# Side-chain replacements in an antibody Fv against CopZ

The target was the copper chaperone CopZ from Planococcaceae: MIQPIKLHVEGMTCGHCVKAVHDRVKAFDAVDEVDVHLETGEVDIEFDPEAVEIREIIAAIEDEGYKVKTF

The starting Fv was: VH: QVQLVQSGAEVKKPGASVKVSCKASGYTFTSNFLHWVRQAPGQGLEWIGKIDTGEGETHFNQKFEDRATLTVDRSTSTVYMELSSLRSEDTAVYYCAKQKYFALAYWGQGTTVTVSS VL: DIQMTQSPSSLSASVGDRVTITCRTSGNINPQVAWYQQKPGKAPKLLIYNADNLADAVPSRFSGSGSGTDYTLTISSLQPEDFATYYCQHKYRRSFTFGGGTKVEIK

Predicted complex (target, then binder):
């Protein structure tokens, strides 16, 4: 069942950073839509939690060199 | 800070086309969807479609799929909605809106399109 | 083919009343539901996203709830500025659909 989540991502400073995060998250088969908001560091993700755990998506963003804020 | 500014009112005859612009500012234009929604006089809101301003991918309400076209000019941060084969029932206020939270968080001022003979 | 039925189509209420507006989908698709307020001559304003999240700068007297096919917008204590038309909207498979609207009028 598809559900949305909002992540807060630090370290995105330009349009290239936005595209890197967007493309990396979109590459998950279980992810349907991704919106990246550079101005606030917010990333809106629609995904199937039965097909991927959010921790895997977070790890992928952090592998690109960005920090995902928790809590 | 986010602003969506739309082109001015249009008066068209049946059978013509109309092209409405939506210029975005105050945020990074790419990697987001911009939507078009219309409202006929005295009626509710009707979703037309959306465009990914980075990739150019479009999705439409099936009702409009054959007549509506969405395009983007990234150099001016502007999206265009063109509706062809106009009829009197296309008379409405047309809004653009920016997606956030998978909802329509920011709206343009609206563009009145009047179709009359 | 998923339809969205919003009820009531209109209601009359007094300042201070608790107001409840409902939205129902024609299939059990568990969509993302948003709620909007619209005043005459103005663009809609987002109130609630994903059924129960309050949008920025929206007063806490507005709340949303629901899942599956049934969704509710509640105004806990109606204020003079809340007389408006309210729309639900669902997102499913990249498509958006609006409910028919509920006009909230002063009694």
């Amino acid at each position: 069942m598809i559900q949305p989540i909002k992540l807060h991502v630090e370290g995105m400073t330009c349009g290239h950073c936005v595209k890197a995060v967007h493309d990396r998250v979109k590459a998950f088969d279980a992810v349907d839509e991704v919106d990246v908001h550079l101005e606030t560091g917010e990333v809106d993700i629609e995904f199937d939690p039965e097909a991927v755990e959010i921790r895997e998506i977070i790890a992928a963003i952090e592998d690109e060199g960005y920090k995902v804020k928790t809590f | 800070q986010v602003q969506l500014v739309q082109s001015g009112a249009e008066v068209k005859k049946p059978g013509a086309s109309v092209k409405v612009s939506c210029k975005a500012s105050g945020y990074t234009f790419t990697s987001n969807f911009l939507h078009w929604v219309r409202q006929a006089p005295g009626q509710g809101l009707e979703w037309i479609g959306k465009i990914d301003t980075g990739e150019g991918e479009t999705h439409f309400n099936q009702k409009f799929e054959d007549r509506a076209t969405l395009t983007v000019d990234r150099s001016t941060s502007t999206v265009y909605m063109e509706l062809s084969s106009l009829r009197s029932e296309d008379t409405a206020v047309y809004y653009c809106a920016k997606q956030k939270y998978f909802a329509l968080a920011y709206w343009g001022q609206g563009t009145t399109v009047t179709v009359s003979s | 083919d998923i339809q969205m039925t919003q009820s009531p189509s209109s209601l009359s209420a007094s300042v201070g009343d608790r107001v409840t507006i409902t939205c129902r989908t024609s299939g059990n698709i568990n969509p993302q539901v948003a709620w909007y307020q619209q005043k005459p001559g103005k663009a809609p304003k987002l109130l609630i996203y994903n059924a129960d999240n309050l949008a920025d700068a929206v007063p806490s007297r507005f709340s949303g709830s629901g899942s599956g096919t049934d969704y509710t917008l509640t105004i806990s204590s109606l204020q003079p500025e809340d007389f408006a038309t309210y729309y639900c909207q669902h997102k499913y498979r990249r498509s958006f659909t609006f409910g028919g609207g509920t006009k909230v009028e002063i009694k």

The Fv sat mainly on an acidic strand surface that included target E33, D35, D44 and E46, beside a helix carrying K19, H22, D23 and K26. Numbering is sequential along each chain. All structures and binding changes were computed, and none was checked by measurement. Each candidate was compared with the template, meaning the best design so far.

## Heavy-chain T28N and F33R, light-chain Q32A

Heavy-chain T28 made a backbone hydrogen bond with target E39, and F33 rested against E33. Light-chain Q32 touched target P4 and hydrogen-bonded to E46. With all three replaced, the predicted complex seemed far more loosely bound. No reliable pose emerged to show why.

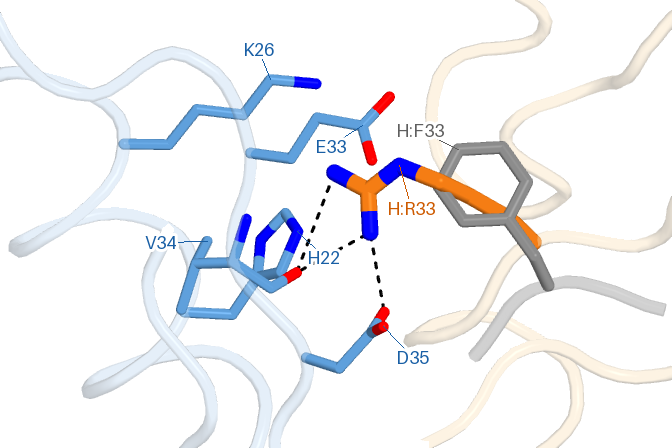
Heavy-chain F33R near target E33, V34 and D35, with the old side chain gray, the new one orange and target residues blue. These views use one predicted model apiece and draw its polar contacts as dashes; the discussion ignores those that don't recur across predictions.

## Heavy-chain K100M

K100, in CDR-H3, lay against target H37 and formed a salt bridge with E42. K100M seemed to leave predicted complex formation unaffected, so the template stayed. Methionine kept the H37 contact, suggesting that the charge was dispensable.

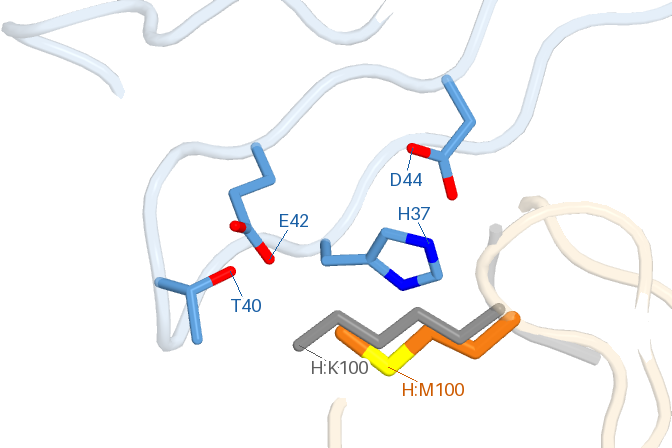
Heavy-chain K100M beside target H37 and E42.

## Heavy-chain F102Y

F102 nestled among target P4, E33, D44, I45 and E46. What F102Y did to predicted binding was reduce it sharply. The candidate could not be placed reliably; perhaps this enclosed spot accommodated a hydroxyl poorly.

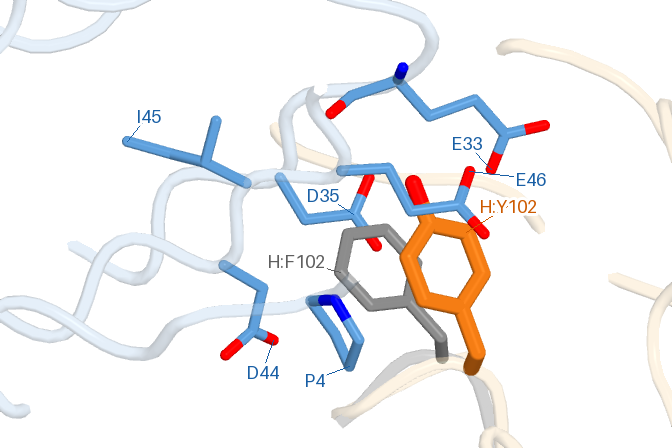
Heavy-chain F102Y, laid onto the template's pose, among target P4, D44, I45 and E46.

## Heavy-chain N32K and K100V, light-chain N50Y

Heavy-chain N32 hydrogen-bonded to target H37 and the V36 backbone, while K100 contacted H37 and E42. Light-chain N50 grazed target P4. Against this candidate, the template was predicted to be much the better binder. Without a dependable pose, the cause remained unclear.

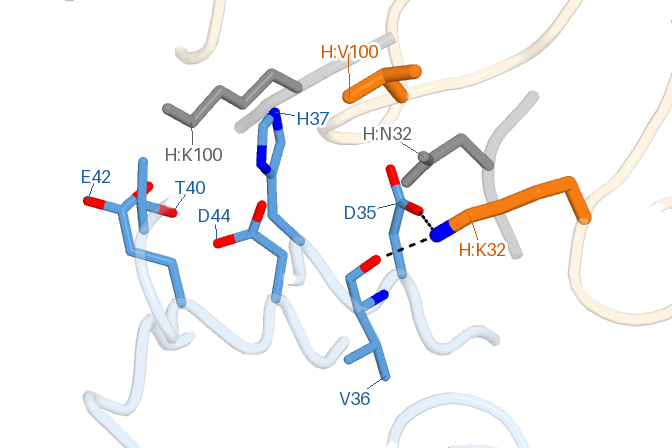
Heavy-chain N32K and K100V near target V36, H37 and E42.

## Heavy-chain S31G, E55D and K100M

S31 shared a backbone-to-backbone hydrogen bond with target V36, E55 sat near the like-charged D23, and K100 contacted H37 and E42. The combination appeared favorable to predicted binding and became the template.

G31 kept the backbone bond, M100 stayed on target H37, and D55 formed a salt bridge with K26. Heavy-chain F33 and D52 gained hydrogen bonds to target D35 and H22, respectively, while N32 lost its bond to V36. Trading repulsion for attraction plausibly helped, although E55D was not tested alone.

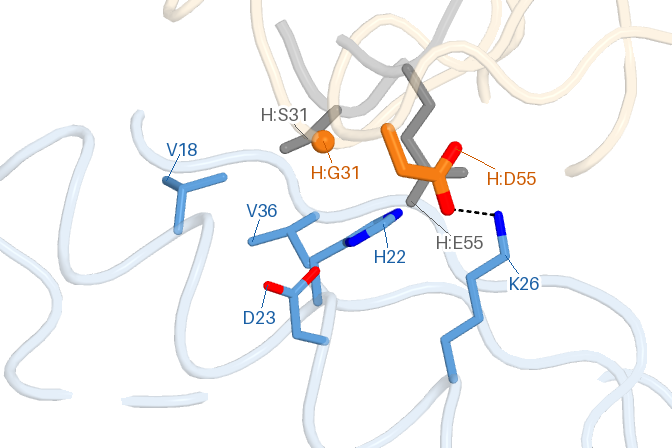
Heavy-chain S31G and E55D with target D23, K26 and V36.

## Heavy-chain T30S, light-chain Y49L and R93I

Heavy-chain T30 brushed target V18 and V36. Light-chain Y49, a framework residue, grazed target K6, and R93 formed a salt bridge with D32. With these replacements, the modelled complex seemed much more loosely bound. Its pose was too uncertain to interpret.

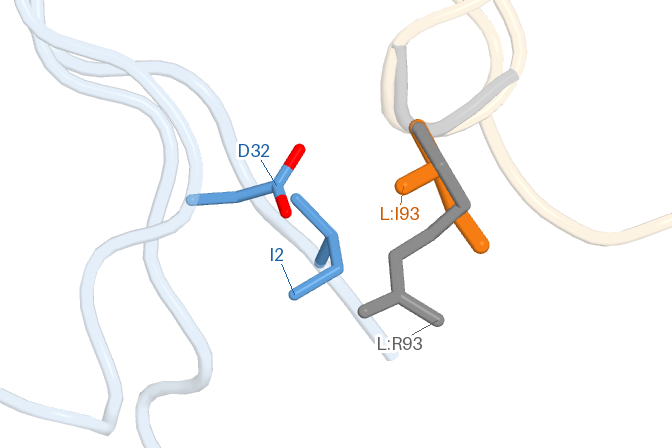
Light-chain R93I near target I2 and D32.

## Heavy-chain T30A and G31L, light-chain K91R

Heavy-chain T30 lightly touched target V18 and V36, and G31 bonded to the V36 backbone. Light-chain K91 paired with target E33 and E46. The replacements were predicted to strongly disfavor complex formation. No trustworthy pose resulted, though leucine might have crowded the backbone pairing.

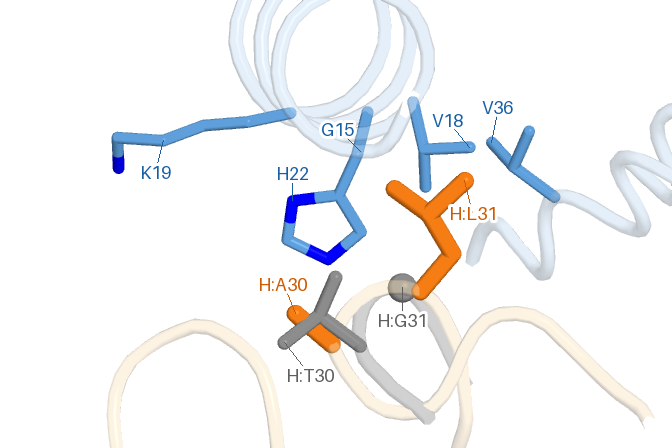
Heavy-chain G31L and T30A, laid onto the template's pose, near target V18 and V36.

## Light-chain R93I

R93, in CDR-L3, paired with target D32. On its own, R93I reduced predicted binding. Isoleucine only skimmed target D32, E33 and E46, so this acidic patch probably needed the positive charge. The drop was smaller than when heavy-chain T30S and light-chain Y49L accompanied it.

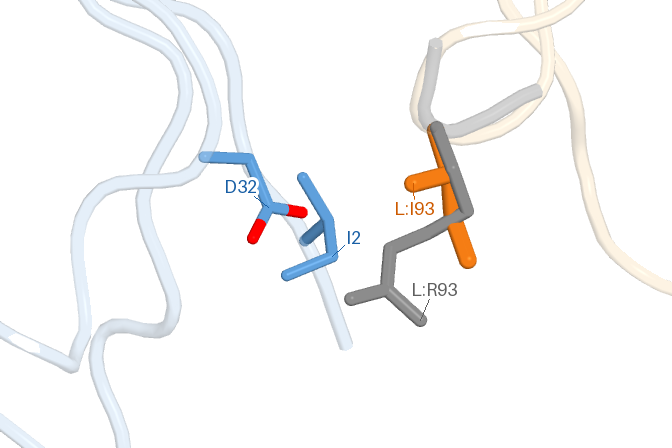
Light-chain R93I beside target I2 and D32.

## Heavy-chain L34M, light-chain Q32L

Heavy-chain L34 had no persistent target contact, while light-chain Q32 touched target P4 and hydrogen-bonded to E46. This candidate was predicted to outperform the template and replaced it. Light-chain L32 kept only the P4 contact, and heavy-chain M34 still had no steady partner. Leucine may have suited the nonpolar proline ring, but an indirect effect of methionine was also possible.

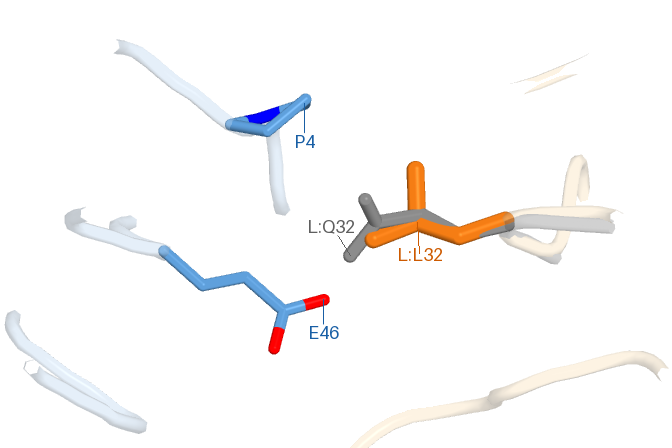
Light-chain Q32L beside target P4 and E46.

## Heavy-chain F102Y, light-chain R93H

Heavy-chain F102 lay against target P4, D44, I45 and E46, and light-chain R93 paired with D32. The two replacements seemed unfavorable to predicted binding.

Y102 hydrogen-bonded to the backbone of target I5 and I45. H93 touched target I2 and kept only a hydrogen bond to D32, while heavy-chain Q99 lost contacts with E33 and D35. The new bonds apparently did not repay the losses, consistent with the earlier results at both positions.

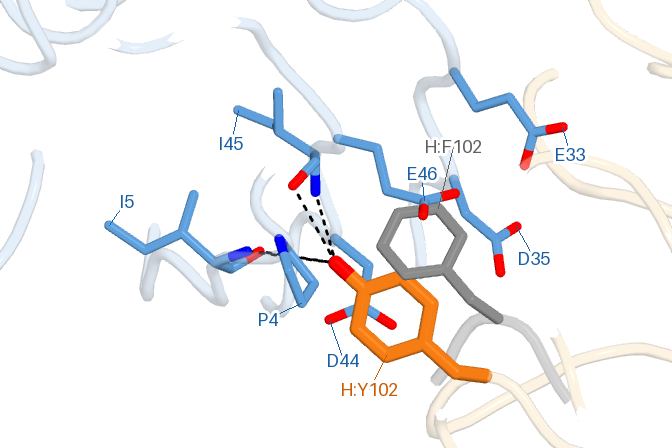
Heavy-chain F102Y among target P4, I5, I45 and E46.

## Heavy-chain Y101N

Y101 leaned on target K6 and made a backbone hydrogen bond with D44. With Y101N, the modelled complex seemed more tightly bound, and it became the template. Asparagine kept the backbone bond and hydrogen-bonded to K6, suggesting that this lysine preferred a compact polar partner. Heavy-chain D52 also settled against target H22, and G54 gained a backbone bond with K19.

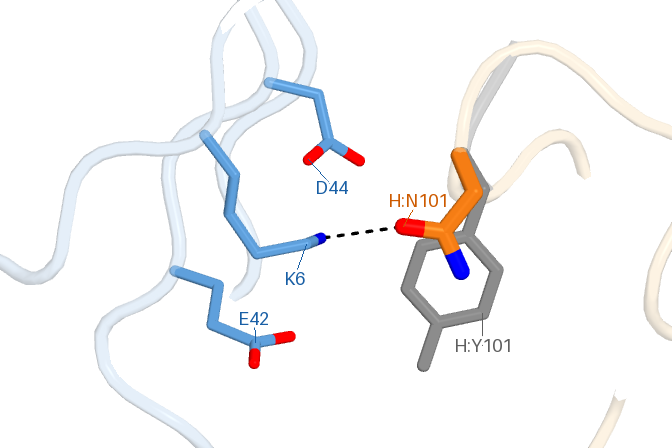
Heavy-chain Y101N with target K6 and D44.

## Heavy-chain T28D and G31D, light-chain N50Y

Heavy-chain T28 touched target L38 and hydrogen-bonded to E39, and G31 paired with the V36 backbone. Light-chain N50 grazed target P4. The replacements seemed to strongly disfavor predicted complex formation.

The pose shifted, leaving D28 just brushing target G15 and D31 near the like-charged D35. Light-chain Y50 bonded to target D44, but both heavy-chain CDR-H1 bonds to V36 disappeared. Adding acids beside an acidic surface was a likely cause.

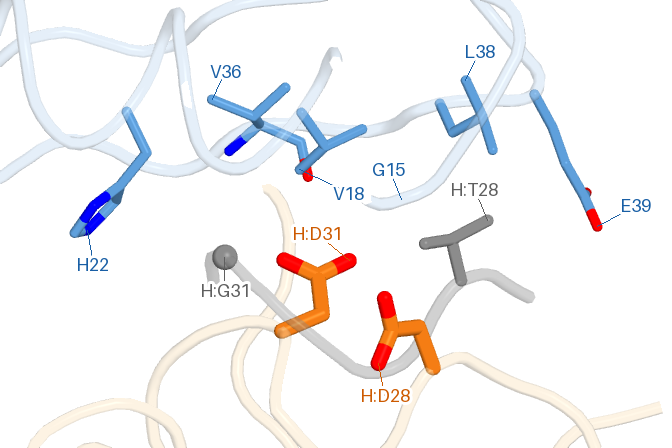
Heavy-chain G31D and T28D near target V36, L38 and E39.

## Heavy-chain T30I and F33L

T30 skimmed target V18 and V36, while F33 touched E33 and made a backbone bond with D35. This pair improved predicted binding and was carried forward. I30 rested on target K19, and L33 touched both E33 and D35 while keeping the backbone bond. The aliphatic side chains may have fitted more closely, outweighing a few neighboring contacts that were lost, but their effects were not separated.

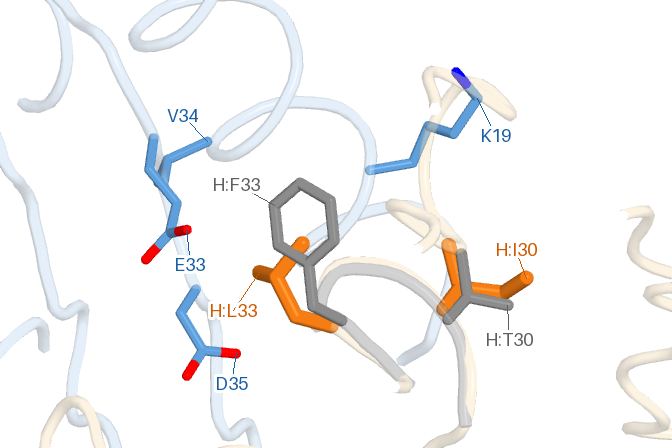
Heavy-chain F33L and T30I with target K19, E33 and D35.

## Heavy-chain L33F and D55E

L33 contacted target E33 and D35, and D55 touched H22 and paired with K26. With both reverted, the template was predicted to remain by far the better binder. F33 touched only target E33, E55 again approached D23, and heavy-chain D52 also lost its salt bridge to K26. Glutamate's extra methylene probably misplaced the charge, though the lost D35 contacts could also have mattered.

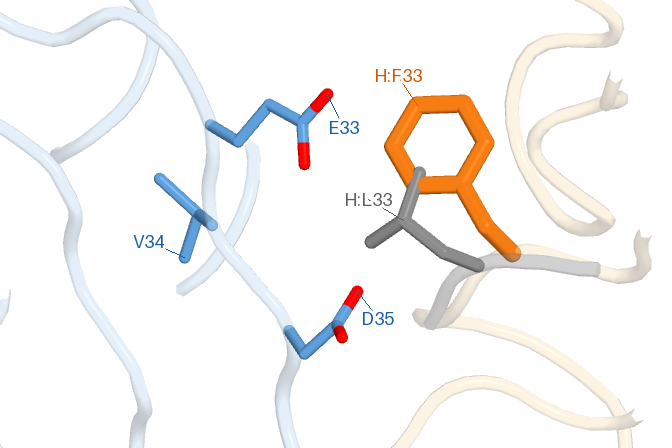
Heavy-chain L33F beside target E33 and D35.

## Heavy-chain N32S and G54M

N32 hydrogen-bonded to the target V36 backbone, and the G54 backbone bonded to K19. The pair seemed inconsequential for predicted binding and was not kept. M54 spread across target V18, K19 and H22, but S32 only grazed D35 and V36. Heavy-chain I30 lost its K19 contact and L33 its D35 bond, so gains and losses may have cancelled.

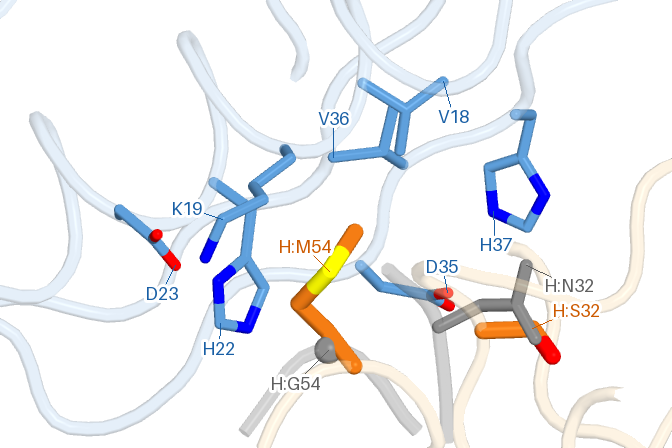
Heavy-chain G54M and N32S near target K19, H22 and V36.

## Heavy-chain K50R and G54Y

K50 formed a salt bridge with target E33, and G54 bonded to K19. With both replaced, the modelled complex seemed more loosely bound. R50 only brushed target D32 and E33, while Y54 covered K19, H22 and D23. Heavy-chain I30 and L33 lost the same contacts as with M54. The extra packing apparently could not offset these losses and the broken salt bridge.

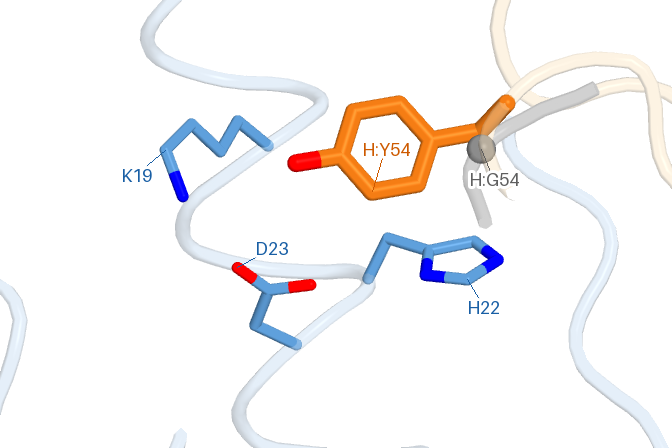
Heavy-chain G54Y against target K19, H22 and D23.

## What CopZ wanted from a binder

The best design carried heavy-chain T30I, S31G, F33L, L34M, E55D, K100M and Y101N, plus light-chain Q32L. It was predicted to bind far better than the start, with a confidently modelled interface.

Its sequences were: VH: QVQLVQSGAEVKKPGASVKVSCKASGYTFIGNLMHWVRQAPGQGLEWIGKIDTGDGETHFNQKFEDRATLTVDRSTSTVYMELSSLRSEDTAVYYCAKQMNFALAYWGQGTTVTVSS VL: DIQMTQSPSSLSASVGDRVTITCRTSGNINPLVAWYQQKPGKAPKLLIYNADNLADAVPSRFSGSGSGTDYTLTISSLQPEDFATYYCQHKYRRSFTFGGGTKVEIK

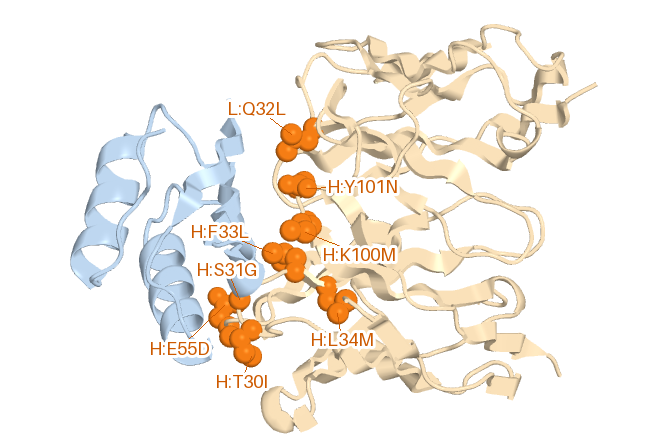
The final complex, with CopZ pale blue, the Fv pale orange and changed side chains as orange spheres.

The predictions favored matching charges patch by patch. Heavy-chain K50 and light-chain K91, R93 and R94 met target D32, E33 and E46, while heavy-chain D52, D55 and E57 surrounded target K26.

Along the strands, they favored heavy-chain G31, N32 and L33 bonding to target V36 and D35, with T28 holding E39. Heavy-chain position 101 suited a small amide facing target K6, and 102 suited phenylalanine between P4 and I45. Nonpolar side chains worked at heavy-chain 30 and 100 and light-chain 32, against target K19, H37 and P4, respectively.

The clearest things to avoid were tyrosine at heavy-chain 102 and losing the charge at light-chain 93. On evidence from combined replacements only, the predictions also disfavored bulk or acid at heavy-chain 31 and glutamate at 55, and showed no benefit from enlarging G54.